# Swapping side chains in an antibody against thymidylate synthase

The target is thymidylate synthase from Cytophagales.

Target sequence: MSTKYKLSDQQVSTSFSEESVILNHTKGTYYNLNEVGTLIWNVLQKQEADAPFLAEKVAEEYDVSAHECLPDIQSVLDDLVNEQLVEKIQ

Starting antibody Fv, numbered sequentially along each chain: VH: QVQLVQSGAEVKKPGASVKVSCKAFGYTLNIYYIHWVRQAPGQGLEWVGWIDFYSGNTKYAQKFQGRVTMTRDTSISTAYMELSRLRSDDTAVYYCAREPILSLFAKLLVWGQGTMVTVSS VL: DIQMTQSPSSVSASVGDRVTIACRASQDISNLLNWYQQRPGKAPQLLIYAASRLESGVPSRFSGSGSGTDFTLTINSLQPEDFATYYCQQNFGSSWTFGGGTKLEIK

Backbone model:
């Protein structure tokens, strides 16, 4: 089945003007998310999700197909996991 | 595969305006930023600003605020930078560069070939 | 604006040498630092993002390190194609800034 993701407990975040600032308070690093990254982040703040679900959310906001953006969504999720901002479930 | 092709060199007099174009090939999504970066002869790189290709929103470096306007035409995958009230120290190569929005880390991955703008009397 | 200071401004080296290039930010920028290579007459090309992550297709002899204010680009075993100018660039602030560049010349 597809891998689901959830926000890590090692971060705090705040949003402004459709951008997010995230602090990984364990590593002491922080990140700026652009508009699309913020959209993904906001979904994960409310629920666990897999990459296809997140791709559908991006497609709803932008004039793109979910299929076309799925590889990029997976790449973002991989980076978020590597930065310990998001965790894989299962 | 992804390419940015810029308009040709321009020679302008002080006080004029210049409009440089940047056309994207090989990418079907409209969700990216186009940045403009300039380089005076023999000098380093200087960030001018960006345009969100999807929304048309812009951010300009403070130095250029009031003189630069960035626009885009999504139907032909083209971004534009217009710089007004040109001065001799605006002589530079102007690059466009693409930042993929679907990325955790901002980076300028694909660059245009550059457009030389010469401002002289 | 966040000022980025590169050192040295130029360095001479031979093929096979190890070279390090420093970049210092005027404030803490976390790991939000990129490195670009520019060959004469060409557009810059991305080498490293997020201080230490190697962009796809970039040779493994390039590496980056640092966080906060002090960053280093290292090139192990220089090749002829590595003689170019290198720029650091921060994307922490709302306005981006580049370092002044480091020109790497053949000895």

Nothing here is measured in a lab: every structure and every effect is a computational prediction.

## 1. H:Y54N + L:F92I

This pair of swaps, in the heavy (H:) and light (L:) chains, is expected to make little difference. In CDR-H2, H:Asn54 rests against the target's Tyr62 just as H:Tyr54 does (target residues carry no prefix). In CDR-L3, L:Phe92 packs against Tyr30, whereas L:Ile92 hydrogen-bonds to Asn32 through its backbone. That may be an even trade, and the starting antibody remains the working design.

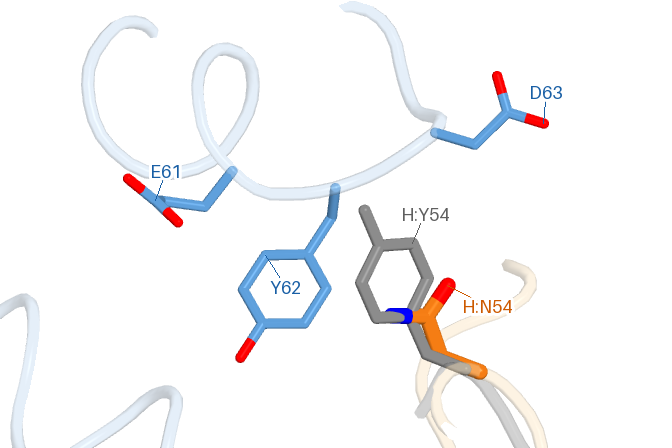
H:Y54N, with the old side chain in gray, the new one in orange, and target residues Glu61, Tyr62 and Asp63 in blue. Only one of the repeated predictions is pictured each time, with dashes for its possible hydrogen bonds; the discussion ignores those that don't recur across predictions.

## 2. H:L29N + H:L104Y

Replacing these two leucines is expected to hurt badly. In the working design, H:Leu29 of CDR-H1 lies against Val64, Glu68 and Cys69, while H:Leu104 of CDR-H3 meets Asp79 and Leu80. The mutant cannot be placed reliably on the target. Lost hydrophobic packing at the first position or extra bulk at the second could be responsible.

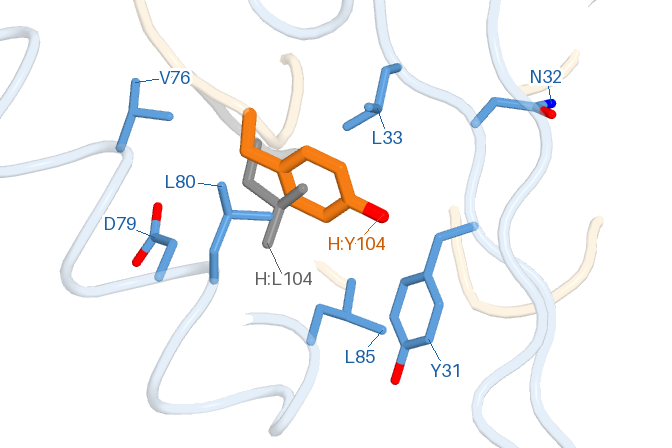
H:L104Y among Tyr31, Asn32, Leu33, Val76, Asp79, Leu80 and Leu85.

## 3. H:Y54R + H:L104E

These two charged swaps are also expected to hurt a great deal. They replace the side chains that touch Tyr62, Asp79 and Leu80, and no trustworthy pose emerges. Glutamate at H:104 would bring a negative charge close to acidic Asp79 and nonpolar Leu80. That is a plausible mismatch, though the arginine may contribute too.

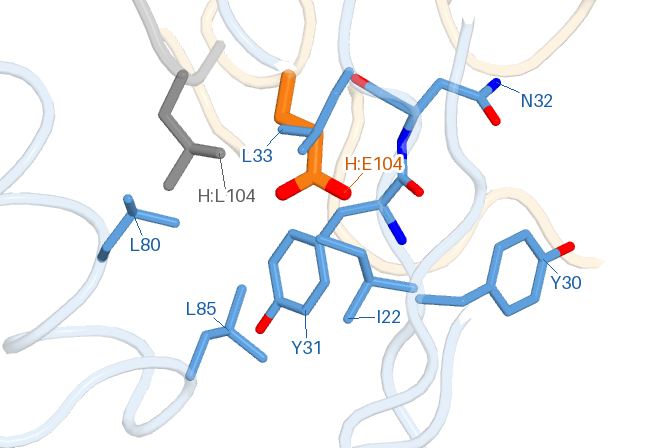
H:L104E, laid onto the working design's pose, with Ile22, Tyr30, Tyr31, Asn32, Leu33, Leu80 and Leu85.

## 4. H:T28N

This single CDR-H1 swap is expected to help greatly, and it enters the working design. H:Thr28 only grazes Glu68. Asparagine, whose polar group reaches farther, hydrogen-bonds to the backbone of Asp63 and rests against Val64.

The loop's other contacts change with it. H:Leu29 leaves Val64, Glu68 and Cys69, H:Ile31 takes up Val64 and Cys69, and H:Tyr32 gains a hydrogen bond to Asp72. The benefit may therefore come from reseating the loop as much as from the asparagine's own bond.

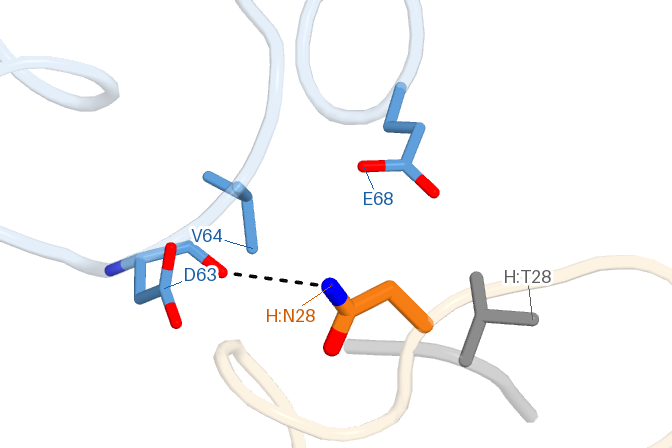
H:T28N beside Asp63, Val64 and Glu68.

## 5. H:N28S + H:P100A + L:S52D

No real change is expected from this triple mutant, so it is set aside. H:Ser28 exchanges the Asp63 and Val64 contacts for a hydrogen bond from its backbone to Glu68, which may compensate. H:Ala100 in CDR-H3 brushes Asp72 as lightly as the proline does, and neither residue at L:52 in CDR-L2 keeps a steady hold on the target.

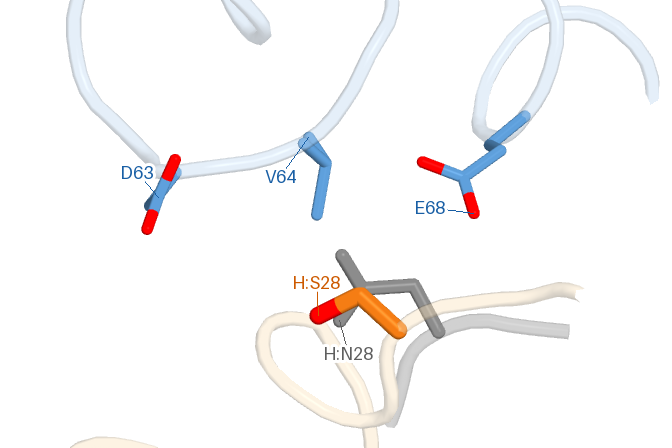
H:N28S beside Asp63, Val64 and Glu68.

## 6. H:Y33L + H:Y54L + H:F105W

Together, these swaps across the heavy-chain loops are expected to hurt severely. The local changes look modest: H:Leu33 loses a faint touch on Asn34, H:Leu54 still meets Tyr62, and H:Trp105 keeps Tyr31 and Glu83 but drops Asp79.

Elsewhere, CDR-H1 loses its hydrogen bonds to Asp63 and Asp72 and its packing against Cys69. That loosening may explain the result, but it cannot be traced to one swap.

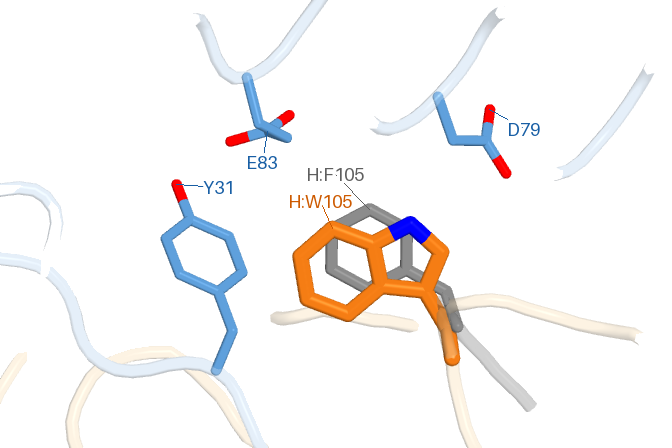
H:F105W with Tyr31, Asp79 and Glu83.

## 7. H:L104I

Changing this leucine to its isomer is expected to hurt. H:Ile104 retains Tyr31, Asp79, Leu80 and Glu83 and adds Leu33, while the backbone of H:Asn28 gains a hydrogen bond to Glu68. These contacts do not explain the decline. Isoleucine branches closer to the backbone, which may fit this spot less comfortably, and the leucine stays.

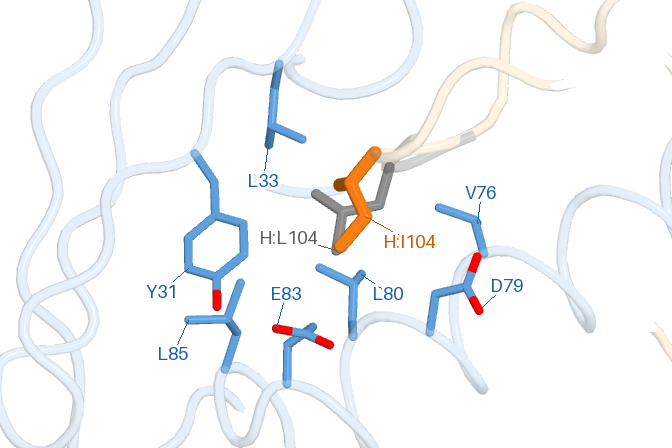
H:L104I among Tyr31, Leu33, Val76, Asp79, Leu80, Glu83 and Leu85.

## 8. H:I101L + L:L32F

This pair is expected to help, and both swaps are carried forward. In CDR-H3, H:Leu101 preserves its backbone hydrogen bond to Asn34 and its contact with Val36, and now packs against Asn34 too. In CDR-L1, L:Leu32 has no lasting contact, but the larger L:Phe32 reaches the target's Tyr31, a natural partner for an aromatic ring. H:Ile31 also picks up Val36. Broader packing is the likely benefit, with each swap's share unknown.

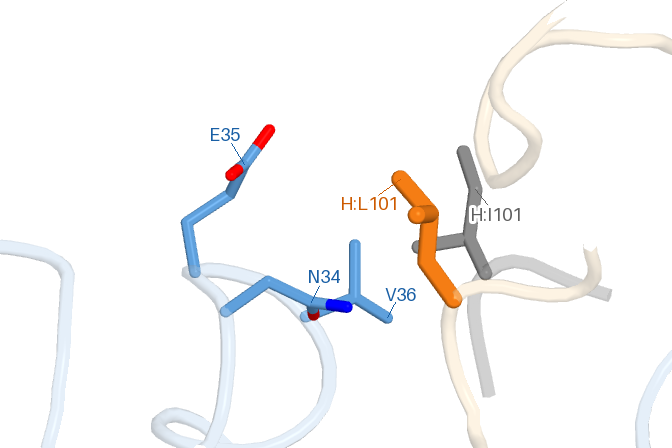
H:I101L next to Asn34, Glu35 and Val36.

## 9. H:D52R + H:L102H

The two swaps are expected to hurt considerably. In CDR-H2, H:Asp52 sits near the like-charged Glu35, and arginine turns that into a salt bridge. In CDR-H3, however, H:Leu102 nestles against Val36, Val58, Asp72 and Ile73, while H:His102 instead touches and hydrogen-bonds to Ser75.

CDR-H1 gains contacts with Tyr62, Asp63 and Asn34, but H:Leu101 loses Asn34 and L:Tyr49 loses its hydrogen bond to Asp79. A new salt bridge apparently cannot make up for vacating a largely hydrophobic patch.

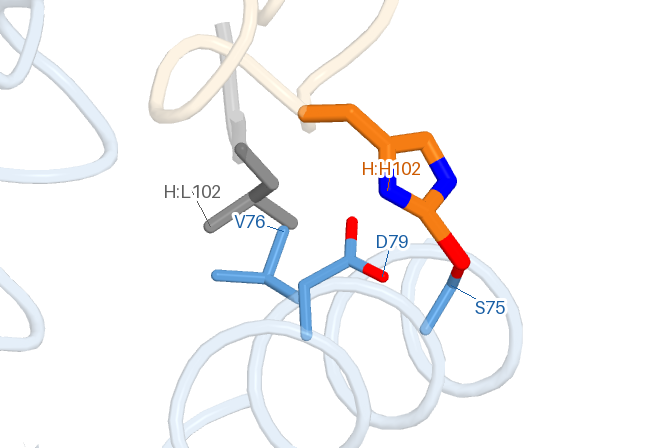
H:L102H, with the old binder laid onto the new pose, near Ser75, Val76 and Asp79.

## 10. L:N31Y

This CDR-L1 swap is expected to be neutral. L:Asn31 just skims Glu83, whereas L:Tyr31 hydrogen-bonds to the backbone of Tyr30 and leans on the target's Tyr31. Meanwhile L:Arg53 loses its contact with Asn82, perhaps offsetting the gain. The working design keeps its asparagine.

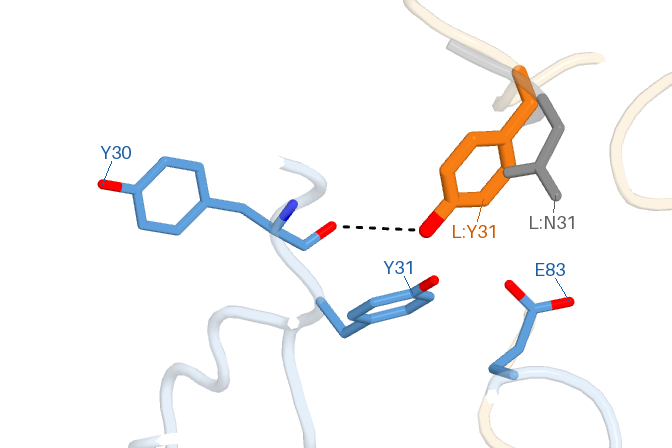
L:N31Y with the target's Tyr30, Tyr31 and Glu83.

## 11. H:Y27H + H:L101S + L:S30Q

These three swaps are expected to help, and all join the working design. L:Ser30 hardly reaches Thr29, but the longer L:Gln30 packs against it and hydrogen-bonds to the backbone of Tyr30, in a target strand. H:Ser101 gives up packing against Asn34 while keeping its backbone bond there and its Val36 contact. H:Tyr33 now hydrogen-bonds to Asn34, possibly because serine leaves more room.

There are losses as well. H:His27 only grazes Glu68, where the tyrosine packs, H:Asn28 releases Asp63 and Val64, and H:Ile31 leaves Val36. The new hydrogen bonds may outweigh these, though no swap can be credited alone.

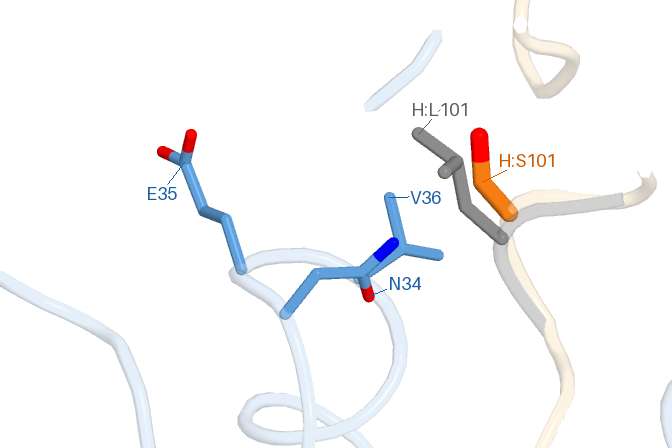
H:L101S next to Asn34, Glu35 and Val36.

## 12. H:L104M

Methionine here is expected to hurt sharply. It touches the same residues as leucine: Tyr31, Asp79, Leu80, Glu83 and Leu85. The visible losses are in the light chain, where L:Tyr49 no longer packs against Asp79, nor L:Arg53 against Glu83. A longer, more flexible side chain may disturb these neighbors, although the contacts only partly account for so large an effect.

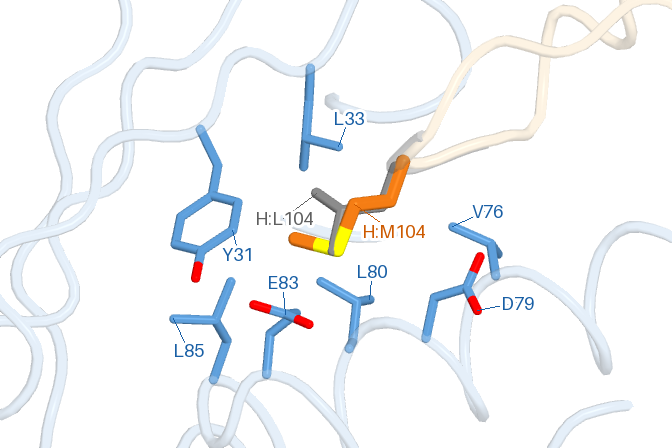
H:L104M among Tyr31, Leu33, Val76, Asp79, Leu80, Glu83 and Leu85.

## 13. H:Y32R + H:L104W

This combination is expected to hurt badly. It replaces both the tyrosine that hydrogen-bonds to Asp72 and the leucine seated between Tyr31 and the helix bearing Leu80. With no dependable pose for the mutant, it is unclear whether arginine could pair with Asp72. Tryptophan may be too bulky for a site that already seems sensitive to shape.

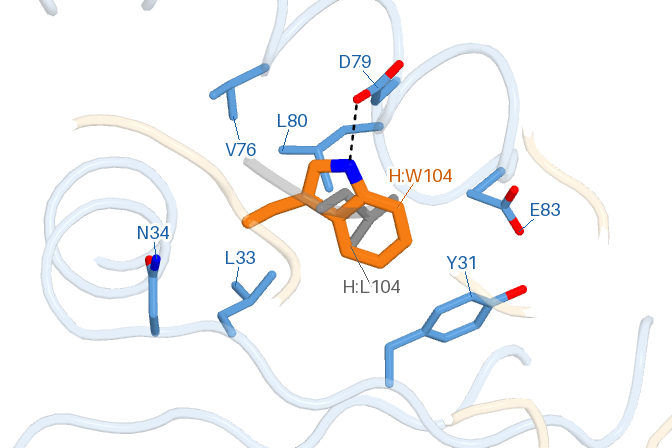
H:L104W among Tyr31, Leu33, Asn34, Val76, Asp79, Leu80 and Glu83.

## 14. H:Y54Q

Glutamine at this position is expected to neither help nor hurt, so the tyrosine stays. H:Gln54 still lies against Tyr62 but lacks the hydrogen bond to the Glu61 backbone. H:Asn30 loses its bond to the Tyr62 backbone, H:Ile31 leaves Cys69 and H:Leu104 leaves Leu85, while L:Asn31 gains a hydrogen bond to Glu83. As in the first mutant, an aromatic ring at H:54 seems dispensable.

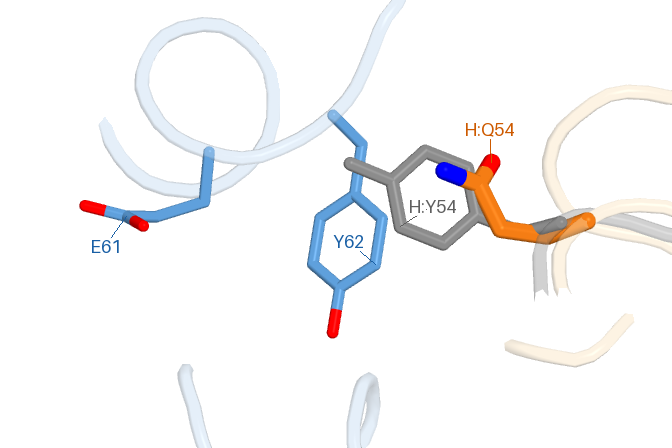
H:Y54Q beside Glu61 and Tyr62.

## 15. H:Y33H + H:S101Y

Making both swaps is expected to hurt a great deal. H:Tyr101 keeps the Asn34 backbone bond made by serine, with the binder supplying the backbone group, and still meets Val36. It also packs against and hydrogen-bonds to Asp72. But H:His33 loses hold of Asn34, H:Ile31 of Cys69 and H:Leu102 of Val58, and L:Arg53 stops packing against Glu83. The large ring may displace its neighbors, the missing H:Tyr33 bond may matter, or both.

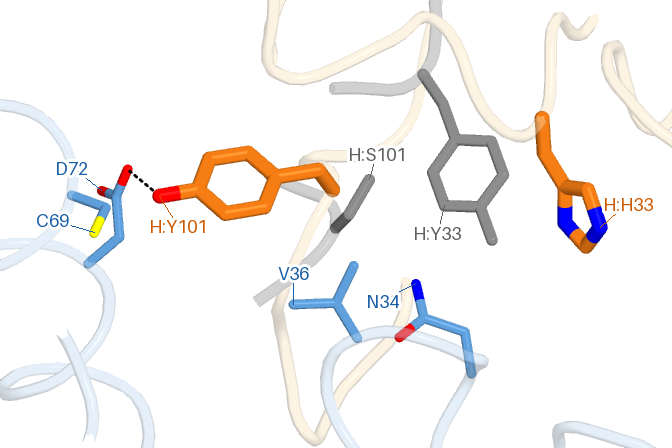
H:S101Y and H:Y33H with Asn34, Val36, Cys69 and Asp72.

## 16. H:N30Y + L:N31Y

Turning these asparagines into tyrosines is expected to hurt. H:Tyr30 trades a hydrogen bond to the Tyr62 backbone for a glancing touch on Val64, and L:Tyr31 rests against Thr29 instead of skimming Glu83. H:His27 gains packing against Glu68, but H:Ile31 leaves Val64 and Cys69, and H:Tyr32 loses its Asp72 bond. Since L:N31Y alone is neutral in an earlier background, the heavy-chain swap is the likelier cause.

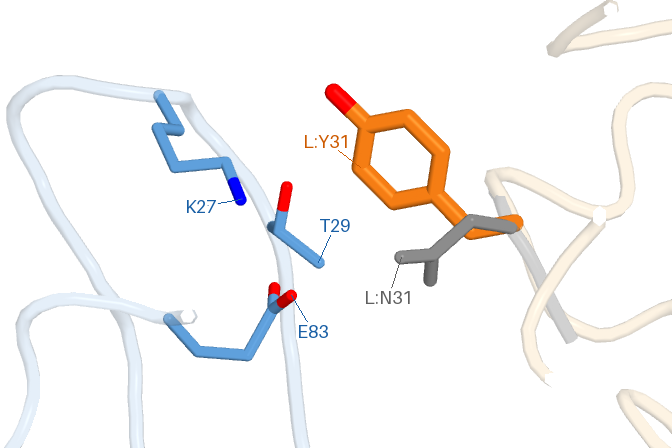
L:N31Y with Lys27, Thr29 and Glu83.

## 17. H:L102D + H:F105T

These CDR-H3 swaps are expected to hurt severely and are not kept. In the working design, H:Leu102 contacts Val36, Ile40, Val58, Asp72 and Ile73, and H:Phe105 lies across Asp79 and Glu83. The mutant has no reliable placement. Aspartate would put a charge among nonpolar side chains and beside another acid, while threonine offers much less packing surface than phenylalanine, so either could contribute.

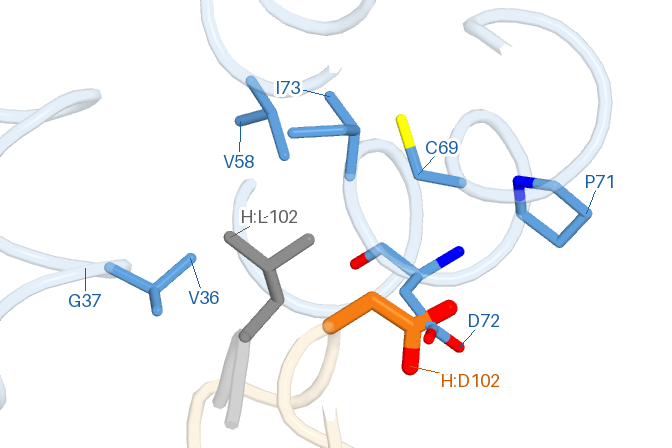
H:L102D, laid onto the working design's pose, with Val36, Gly37, Val58, Cys69, Pro71, Asp72 and Ile73.

## What this target wants from a binder

The best design overall is mutant 11, which is predicted to be far better than the start. It carries H:Y27H + H:T28N + H:I101S + L:S30Q + L:L32F.

Final sequence: VH: QVQLVQSGAEVKKPGASVKVSCKAFGHNLNIYYIHWVRQAPGQGLEWVGWIDFYSGNTKYAQKFQGRVTMTRDTSISTAYMELSRLRSDDTAVYYCAREPSLSLFAKLLVWGQGTMVTVSS VL: DIQMTQSPSSVSASVGDRVTIACRASQDIQNFLNWYQQRPGKAPQLLIYAASRLESGVPSRFSGSGSGTDFTLTINSLQPEDFATYYCQQNFGSSWTFGGGTKLEIK

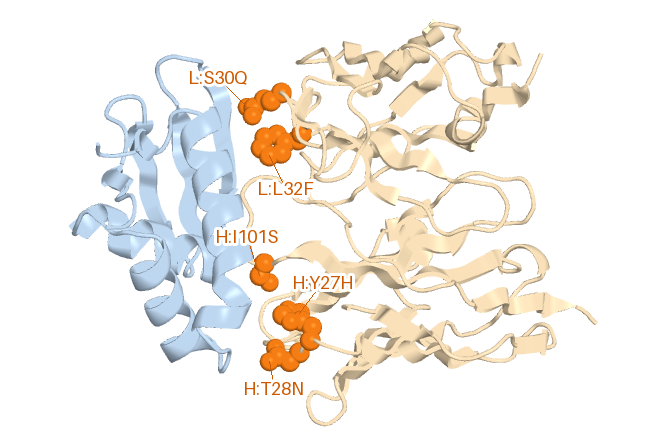
The whole final complex, with the target in pale blue, the binder in pale orange, and side chains that differ from the start as orange spheres.

The predictions favor a hydrophobic center built on CDR-H3. H:Leu102 fills the patch around Val36, Ile40, Val58 and Ile73, and H:Leu104 sits against Tyr31, Leu80 and Leu85, with H:Phe105 alongside. Every mutant that alters one of these three fares worse. Only H:104 is tested alone, and there even isoleucine and methionine fall short of leucine.

Around that center, the predictions favor well-placed hydrogen bonds: H:Tyr32 to Asp72, H:Tyr33 to Asn34, and the amides H:Asn30 and L:Gln30 to the target's backbone. H:Ile31 adds nonpolar packing against Tyr62, Val64 and Cys69. A small residue suffices at H:101, which bonds to Asn34 through its own backbone. On the acidic helix face, the framework residue L:Tyr49 hydrogen-bonds to Asp79, and L:Arg53 forms salt bridges with Asp79 and Glu83.

Asparagine is preferred to threonine at H:28, where serine also seems acceptable, and H:54 tolerates an amide in place of its ring. The predictions argue against polar or charged residues at H:102, any of the tested replacements at H:104, and swaps that gain a local contact while loosening CDR-H1 or the hydrophobic center.